# Side-chain replacements in a minibinder against a halobacterial MarR regulator

The starting design is a 94-residue minibinder that lays one β-strand alongside a strand of its target, a MarR family transcriptional regulator from Halobacteria. All structures and binding effects here are model predictions, and experiments might show something different.

Target sequence: MTDFSDPRPPLPEWILDAYDVLCTHSFNSAANEDSQSIPREEAIEVLCSSDELALEPEDATHAVSRLIERGYFYEVDSELRVTIPEE

Starting design: GPLVVARVVRRDGRIRSEGSDPEIARIVREAFERFREVERIVATLRDVDGEPMIAVRMRSKAGRRARIAIEADSHERFRRDLIMILTALVRARQ

Predicted structure:
């Protein structure tokens, strides 16, 4: 193989796993509102209490920051919202 | 250090703008004219894992804050995403 056209390294797998955990949590909680948002503080708690990840708070904070930096989430008033990818 | 490509502030009804990218600054200034609730937008160019990203932080007159990172490959994409997050910032639930 061949050419991959994206020269940028991917996010570390454990951070992508954090994204998946948060998206699953947000989806399961959407019945509260019609919004796909999660408070930042709750996101940290979810990542720290996840049996799959069990992140320390420092690592959970880092993962959220990296996801925002790479455009997976945006933040309004301390609430994370999923950035809808373009096709 | 990070490069400020646009900084636009509303103060006393006046819009003040500066930045190293005139086209980005123009886009941000146009957004200010459309979204009167917004008092400050700062856009900085960052290298995130080899990807040039524009990190945008904003604040409303009511003190609400937002931030988003947008790929730096298209002014059209930048405008679209900026409008999206500004709309979210100004739409408050009571």
């Amino acid at each position: 193989m061949t050419d991959f056209s994206d020269p940028r390294p991917p996010l570390p797998e454990w951070i992508l796993d954090a994204y998946d955990v948060l998206c699953t949590h947000s989806f399961n909680s959407a019945a509260n509102e019609d919004s796909q948002s999660i408070p930042r503080e709750e996101a940290i708690e979810v990542l720290c209490s996840s049996d799959e990840l069990a992140l320390e708070p420092e690592d959970a904070t880092h993962a959220v920051s990296r996801l925002i930096e790479r455009g997976y989430f945006y933040e309004v008033d301390s609430e994370l919202r999923v950035t809808i990818p373009e096709e | 250090g990070p490069l400020v490509v646009a900084r636009v502030v509303r103060r006393d009804g006046r819009i003040r703008s500066e930045g190293s990218d005139p086209e980005i600054a123009r886009i941000v200034r146009e957004a200010f004219e459309r979204f009167r609730e917004v008092e400050r937008i700062v856009a900085t160019l960052r290298d995130v894992d080899g990807e040039p990203m524009i990190a945008v932080r904003m604040r409303s007159k009511a003190g609400r804050r937002a931030r988003i990172a947008i790929e730096a490959d298209s002014h059209e994409r930048f405008r679209r995403d900026l409008i999206m997050i500004l709309t979210a910032l100004v739409r408050a639930r009571q």

Binder Arg65 and Arg67 make backbone hydrogen bonds to target Asp77 and Glu75, and Arg67 adds a salt bridge to Glu75. Binder Ala66 rests on target Val76, while binder Ile68, Met84 and Ile85 gather around target Tyr74. To one side, binder Val48, Asp49, Glu51 and Met53 face a largely basic patch that includes target Arg8, Arg66 and Arg70.

Each mutant is made from the best design so far, the current lead, and compared with it. All replacements are in the binder.

## Asp49→Glu and Arg65→Gln

Computed binding goes down with Asp49→Glu and Arg65→Gln, and the starting design stays. The longer acid at loop position 49 keeps the salt bridges to target Arg66 and Arg70 but no longer nestles against Arg70. Gln65 retains the backbone bond to target Asp77, although a positive charge near that acid is gone. Either change could be responsible.

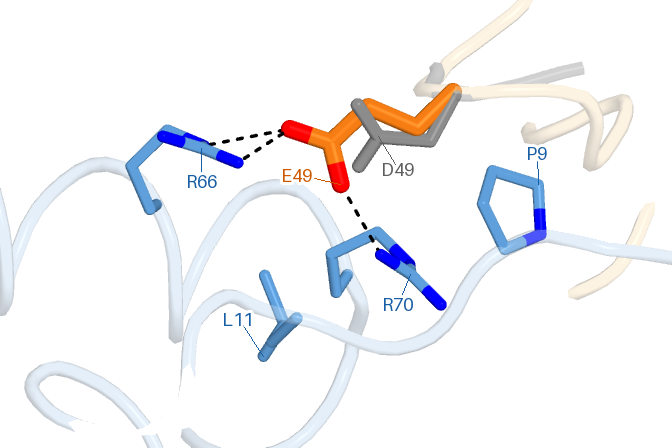
Asp49→Glu near target Arg66 and Arg70, with the old side chain gray, the new one orange and target residues blue, as in the other close-ups. Here and below, any dashes link polar atoms that lie close in one sampled model; only those that persist from model to model count as bonds in the text.

## Asp81→Tyr

Asp81→Tyr is expected to enhance affinity, and this mutant becomes the current lead. The aspartate, on the binder's second helix, has no lasting contact with the target. Tyrosine reaches the target's C-terminal loop, lying against Thr83 and hydrogen bonding to the backbone of Ile84. The gain probably comes from bringing an idle position into the interface.

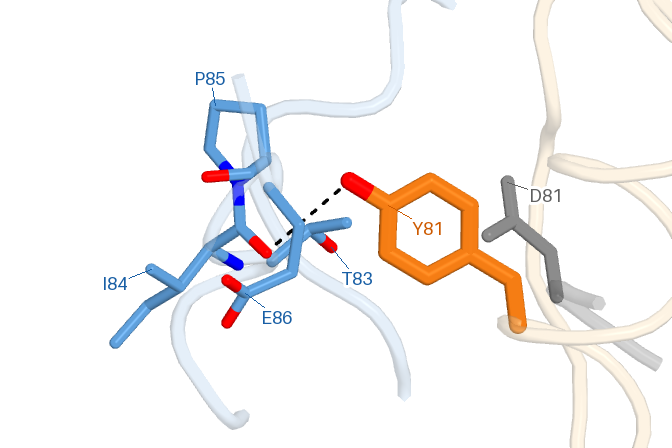
Asp81→Tyr beside target Thr83, Ile84, Pro85 and Glu86.

## Gly50→Asp and Tyr81→Phe

Gly50→Asp with Tyr81→Phe leaves computed binding about level, and neither is kept. Asp50 makes fuller contact with target Arg8 than glycine does. Phe81 gives up the hydrogen bond but covers target Thr83, Ile84 and Pro85. The ring may therefore matter more than its hydroxyl, unless Asp50 is masking a loss.

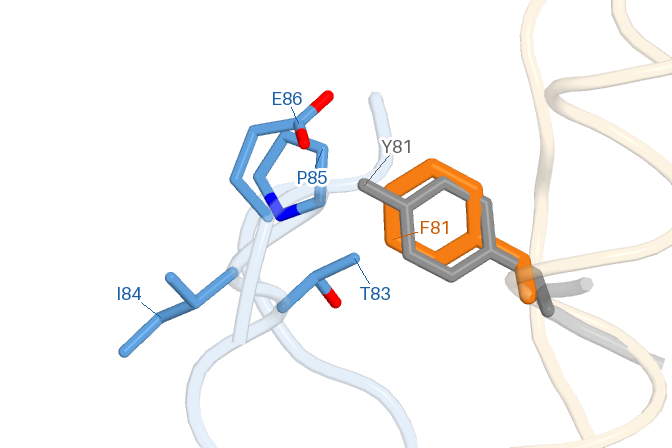
Tyr81→Phe with target Thr83, Ile84, Pro85 and Glu86.

## Glu51→Lys and Ala66→Val

The modelled interface deteriorates sharply with Glu51→Lys and Ala66→Val, so the current lead stands. In that lead, Glu51 only grazes target Arg8 and Arg70; lysine brushes Arg70 alone and brings a like charge to the patch. Val66 still meets target Val76. Binder Met84 and Leu89 gain contacts, but binder Arg67 loses its hold on target Ile68. Charge repulsion and crowding between the strands are both plausible causes.

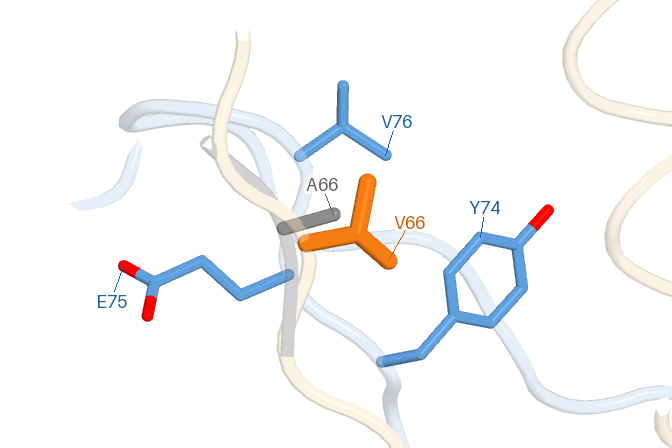
Ala66→Val opposite target Tyr74, Glu75 and Val76.

## His75→Pro

His75→Pro is predicted to be tolerated, without a gain, and is set aside. Neither residue at this position in the second helix engages the target, which fits the neutral result.

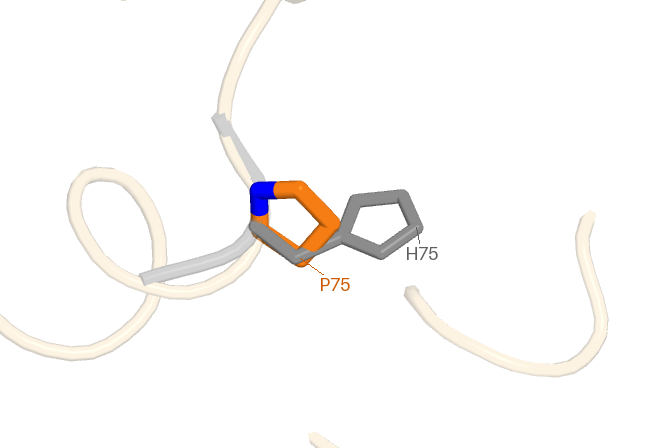
His75→Pro, with no target residue close enough to draw.

## Val5→Lys

Val5→Lys makes no appreciable difference to computed binding and is not adopted. Position 5, on the binder's first strand, has no steady target contact as either valine or lysine, so the added charge apparently finds no partner.

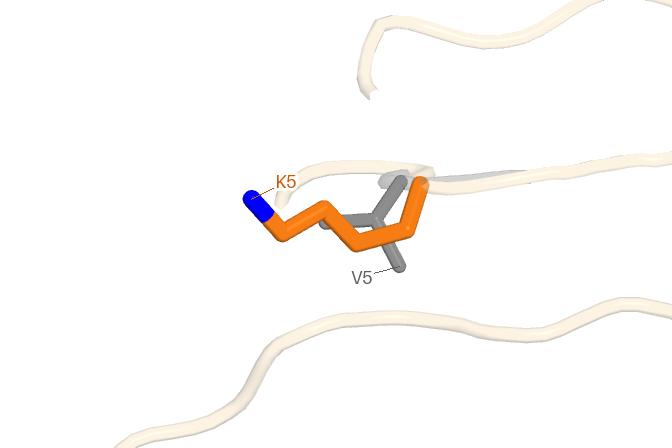
Val5→Lys, with no target residue within drawing range.

## Asp49→Thr and Met53→Leu

Together, Asp49→Thr and Met53→Leu are predicted to be severely damaging and are rejected. The mutant cannot be placed reliably on the target, so its contacts are unknown. In the current lead, both residues press against target Arg70, and Asp49 forms salt bridges with it and with target Arg66. Losing the charge while exchanging flexible methionine for branched leucine may undo this part of the interface.

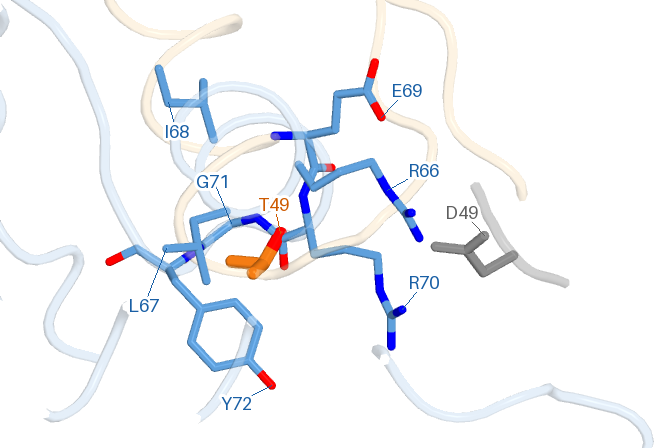
Asp49→Thr, laid onto the earlier design's pose, near target Arg66, Glu69 and Arg70.

## Val48→Ala and Glu51→Asn

The mutant with Val48→Ala and Glu51→Asn is a far poorer predicted binder and goes no further. No dependable bound arrangement emerges. Alanine offers less surface where Val48 meets target Glu69 and Arg70, and asparagine removes a negative charge near target Arg8 and Arg70. Their separate effects cannot be told apart.

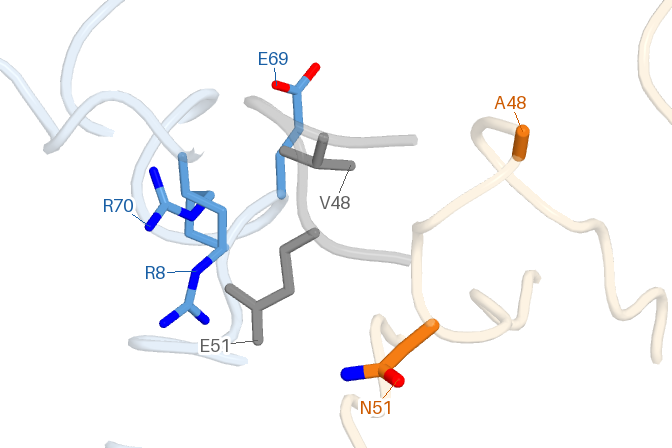
Val48→Ala and Glu51→Asn, laid onto the earlier design's pose, with target Arg8, Glu69 and Arg70.

## Ile68→Gly

With Ile68→Gly, predicted affinity holds roughly steady, and the current lead is unchanged. Isoleucine lies against target Tyr74, whereas glycine only skims Tyr74 and target Ile68. Binder Arg67 also loses contact with target Ile68, and binder Tyr81 loses its hydrogen bond to target Ile84. The contacts do not explain why these losses cost so little.

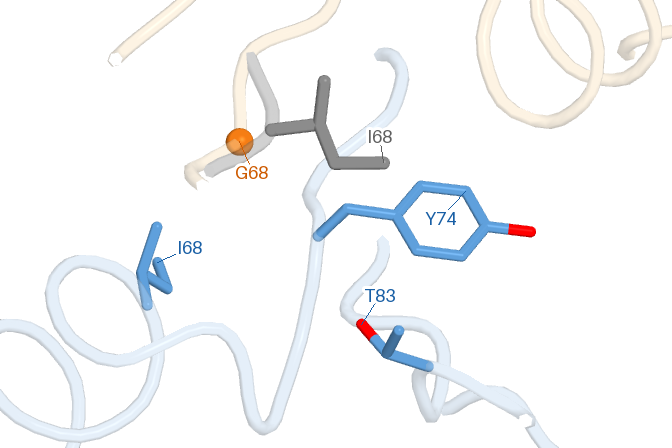
Ile68→Gly facing target Ile68, Tyr74 and Thr83.

## Ala66→Tyr and Ile85→Lys

Ala66→Tyr combined with Ile85→Lys is expected to reduce affinity greatly, and the pair is dropped. The mutant's position on the target is uncertain. Tyrosine may be too large for the space alanine fills against target Val76, and lysine would put a charge where isoleucine makes nonpolar contact with target Tyr74.

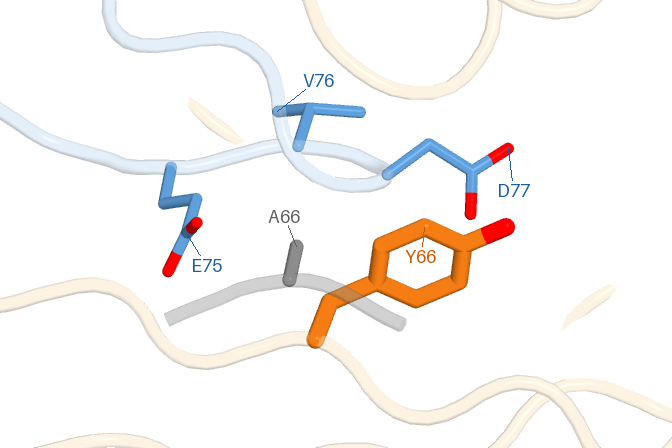
Ala66→Tyr, laid onto the earlier design's pose, beside target Glu75, Val76 and Asp77.

## Val48→His and Ile85→Val

The modelled interface is about as good with Val48→His and Ile85→Val as without them, and neither is retained. His48 keeps contact with target Glu69 but not Arg70, and binder Asp49 sits less snugly on that arginine. Val85 still reaches target Tyr74, suggesting that a smaller nonpolar residue can serve there.

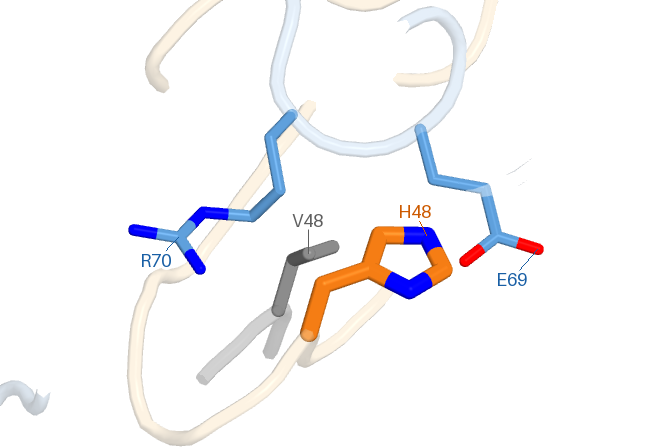
Val48→His next to target Glu69 and Arg70.

## Ser17→Ala and Glu51→Tyr

Computed binding goes up with Ser17→Ala and Glu51→Tyr, and both pass into a new current lead. Position 17 has no steady target contact before or after. Tyr51, on the fourth strand, lies against target Arg8 and Arg70, which glutamate only grazes. Aromatic rings pair well with the flat, charged ends of arginines, so tyrosine is the likelier contributor, although it is not tested alone.

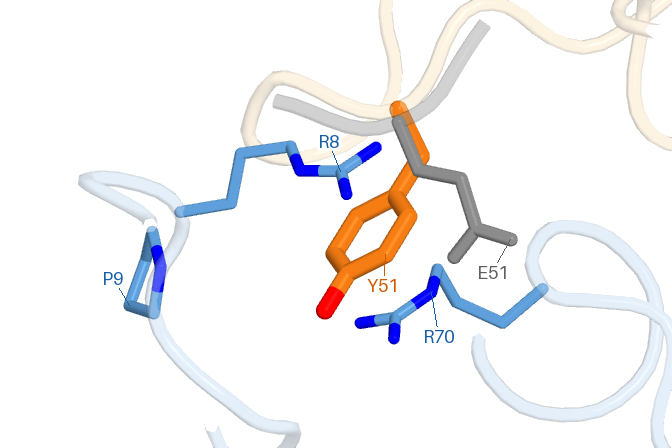
Glu51→Tyr among target Arg8, Pro9 and Arg70.

## Arg80→Lys and Met84→Pro

Arg80→Lys plus Met84→Pro gives a poorer predicted binder, which is not carried forward. At position 80, a salt bridge and side-chain contact with target Glu86 give way to a backbone hydrogen bond. Pro84 touches Glu86 instead of methionine's partner, target Tyr74. Binder Tyr81 trades its hydrogen bond to target Ile84 for contact with Ile84 and Pro85. The lost contacts, or distortion of the helix by proline, could account for the decline.

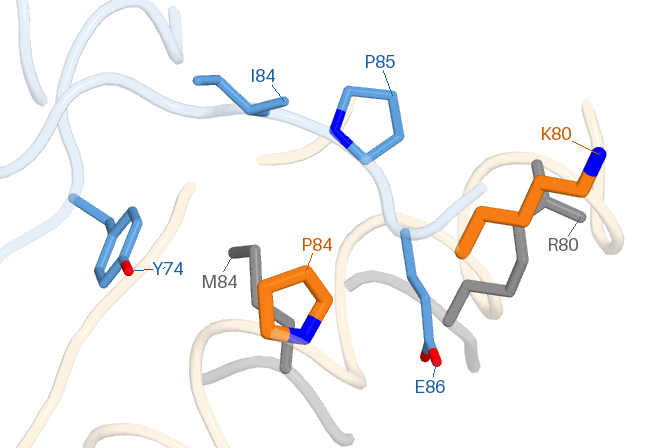
Arg80→Lys and Met84→Pro with target Tyr74, Ile84, Pro85 and Glu86.

## Arg67→Pro and Ala92→Phe

Computed binding falls steeply with Arg67→Pro and Ala92→Phe, and the current lead remains. No trustworthy complex is obtained. Arg67 holds target Glu75 through both backbone and side chain and leans on target Ile68. Proline has neither the charge nor the backbone NH, and so probably disrupts the strand pairing. Phe92 may also crowd target Val76, which alanine just reaches.

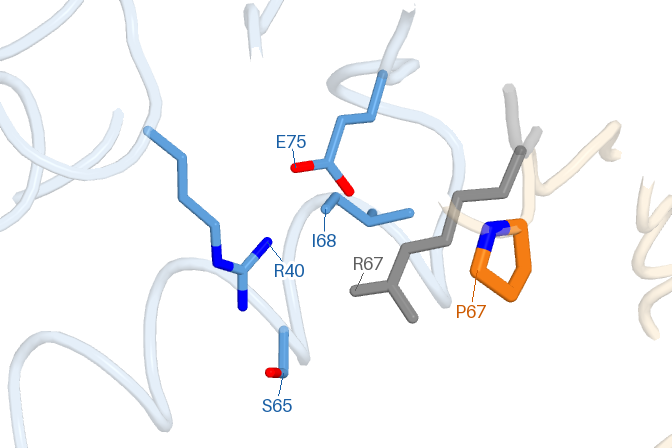
Arg67→Pro, laid onto the earlier design's pose, near target Arg40, Ile68 and Glu75.

## Ala69→Tyr

Ala69→Tyr is predicted to be neutral and is left behind. The ring preserves alanine's contact with target Glu69 and adds one with target Ile68. There seems to be room at this strand position, but little reward for filling it.

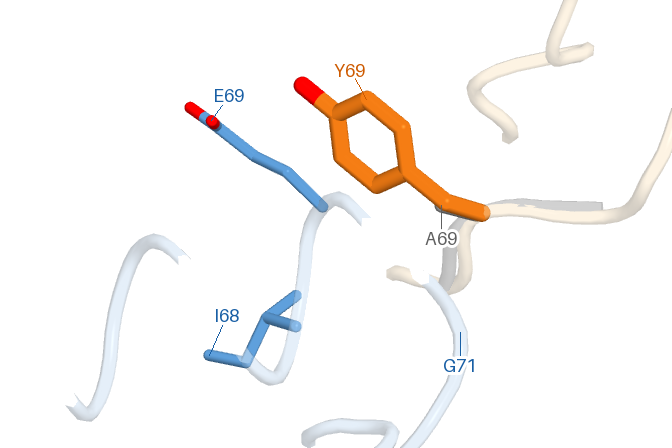
Ala69→Tyr beside target Ile68, Glu69 and Gly71.

## Glu71→Pro and Leu89→Gln

The modelled interface improves with Glu71→Pro and Leu89→Gln, making this mutant the current lead. Glu71 has no steady target contact, whereas proline settles against target Pro7 and Arg8. Leu89 only brushes target Val76; glutamine rests on it and hydrogen bonds to target Asp77.

Neighboring contacts shift toward the target's N-terminal loop. Binder Val48 exchanges target Glu69 for Pro9, binder Tyr51 exchanges target Arg70 for Pro7 and Pro9, and binder Asp49 loses its salt bridge to target Arg66. The new ring contacts and the hydrogen bond may both contribute.

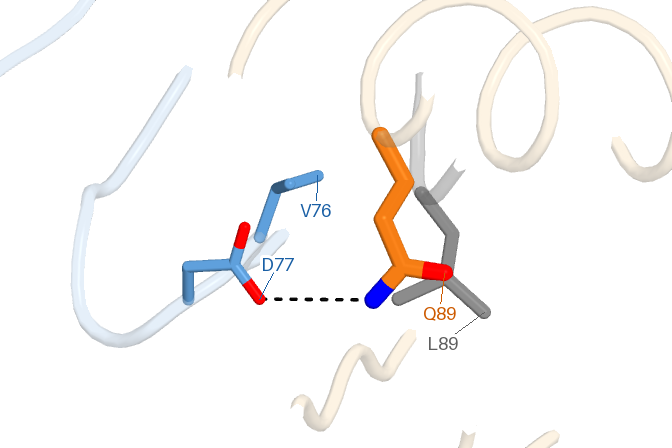
Leu89→Gln with target Val76 and Asp77.

## His75→Pro in the new background

Made in this lead, His75→Pro again leaves predicted affinity essentially unchanged and is not kept. Both histidine and proline still lack a steady partner on the target.

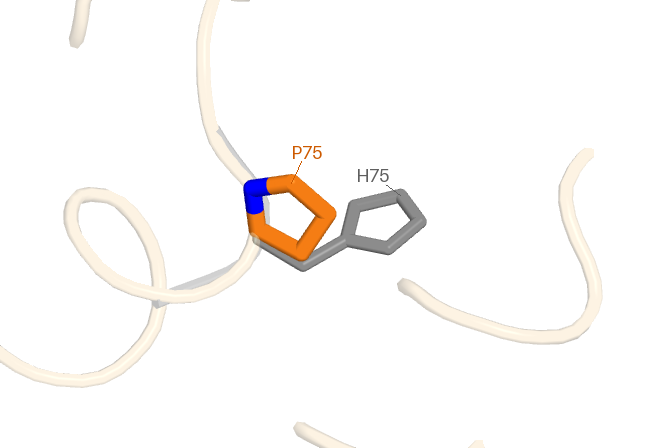
His75→Pro, with no target residue near enough to show.

## Ala66→Arg and Asp73→Asn

Ala66→Arg with Asp73→Asn is predicted to be highly damaging, and both are discarded. How the mutant would sit is unresolved. Arginine puts bulk and charge where alanine meets target Val76, while asparagine alters a loop residue that touches target Pro7. Every enlargement of position 66 accompanies a large predicted loss, suggesting a tight space, though each comes with a second replacement.

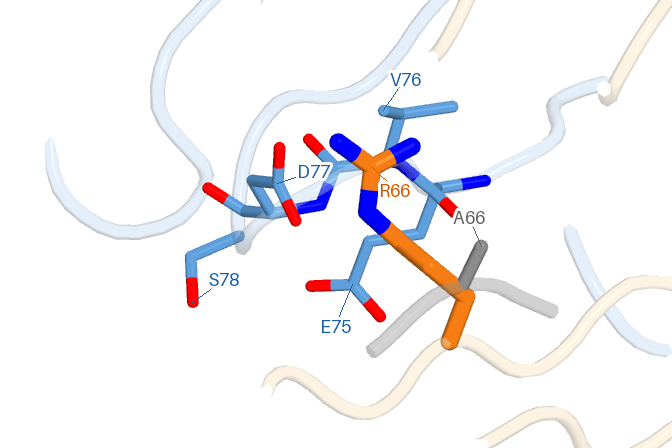
Ala66→Arg, laid onto the earlier design's pose, near target Glu75, Val76 and Asp77.

## Tyr81→Val

Tyr81→Val is expected to reduce affinity, so tyrosine stays. In the current lead it lies against target Thr83 and Glu86 and hydrogen bonds to the backbones of target Ile84 and Glu86. Valine, like the original aspartate, makes no lasting contact. Since phenylalanine also reaches this loop, the position appears to need the length and surface of a ring.

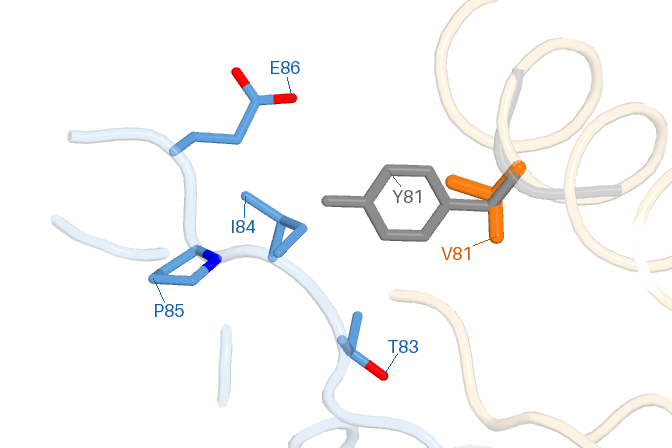
Tyr81→Val opposite target Thr83, Ile84, Pro85 and Glu86.

## The resulting design

The best design carries Ser17→Ala, Glu51→Tyr, Glu71→Pro, Asp81→Tyr and Leu89→Gln. It is a far better predicted binder than the starting design, and its interface is modelled with confidence.

Final design: GPLVVARVVRRDGRIRAEGSDPEIARIVREAFERFREVERIVATLRDVDGYPMIAVRMRSKAGRRARIAIPADSHERFRRYLIMILTAQVRARQ

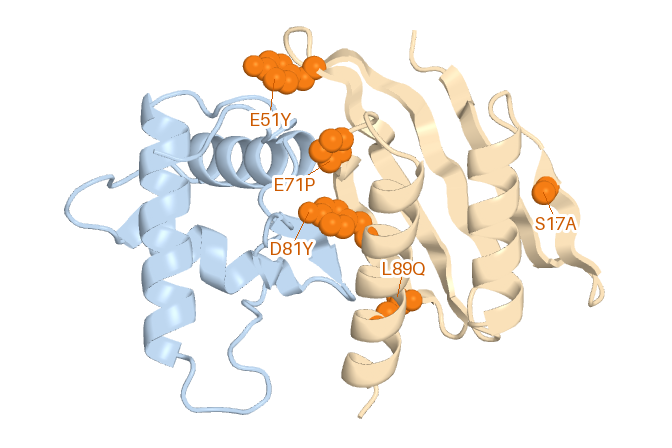
The whole final complex, with the target pale blue, the binder pale orange and side chains that differ from the start as orange spheres.

## What this target wants from a binder

The predictions favor an intact pairing between binder residues 65–67 and target Glu75–Asp77, with a small Ala66 against target Val76 and Arg67 bridging to target Glu75. Beside it, nonpolar residues at binder positions 84 and 85 cover target Tyr74, and Gln89 offers a hydrogen bond to target Asp77. Binder positions 68 and 69 are more forgiving.

Around this center, the predictions favor rings that reach the target's terminal loops: an aromatic residue at binder position 81 for Thr83–Glu86, and binder Tyr51 and Pro71 for Pro7–Pro10. Target Arg70 is well served by binder Asp49, flanked by Val48 and Met53.

The changes to avoid are a short side chain at binder position 81 and, on the evidence of paired replacements only, bulk at 66, proline at 67 or 84, lysine at 51 or 85, and trimming or neutralizing the residues around target Arg70.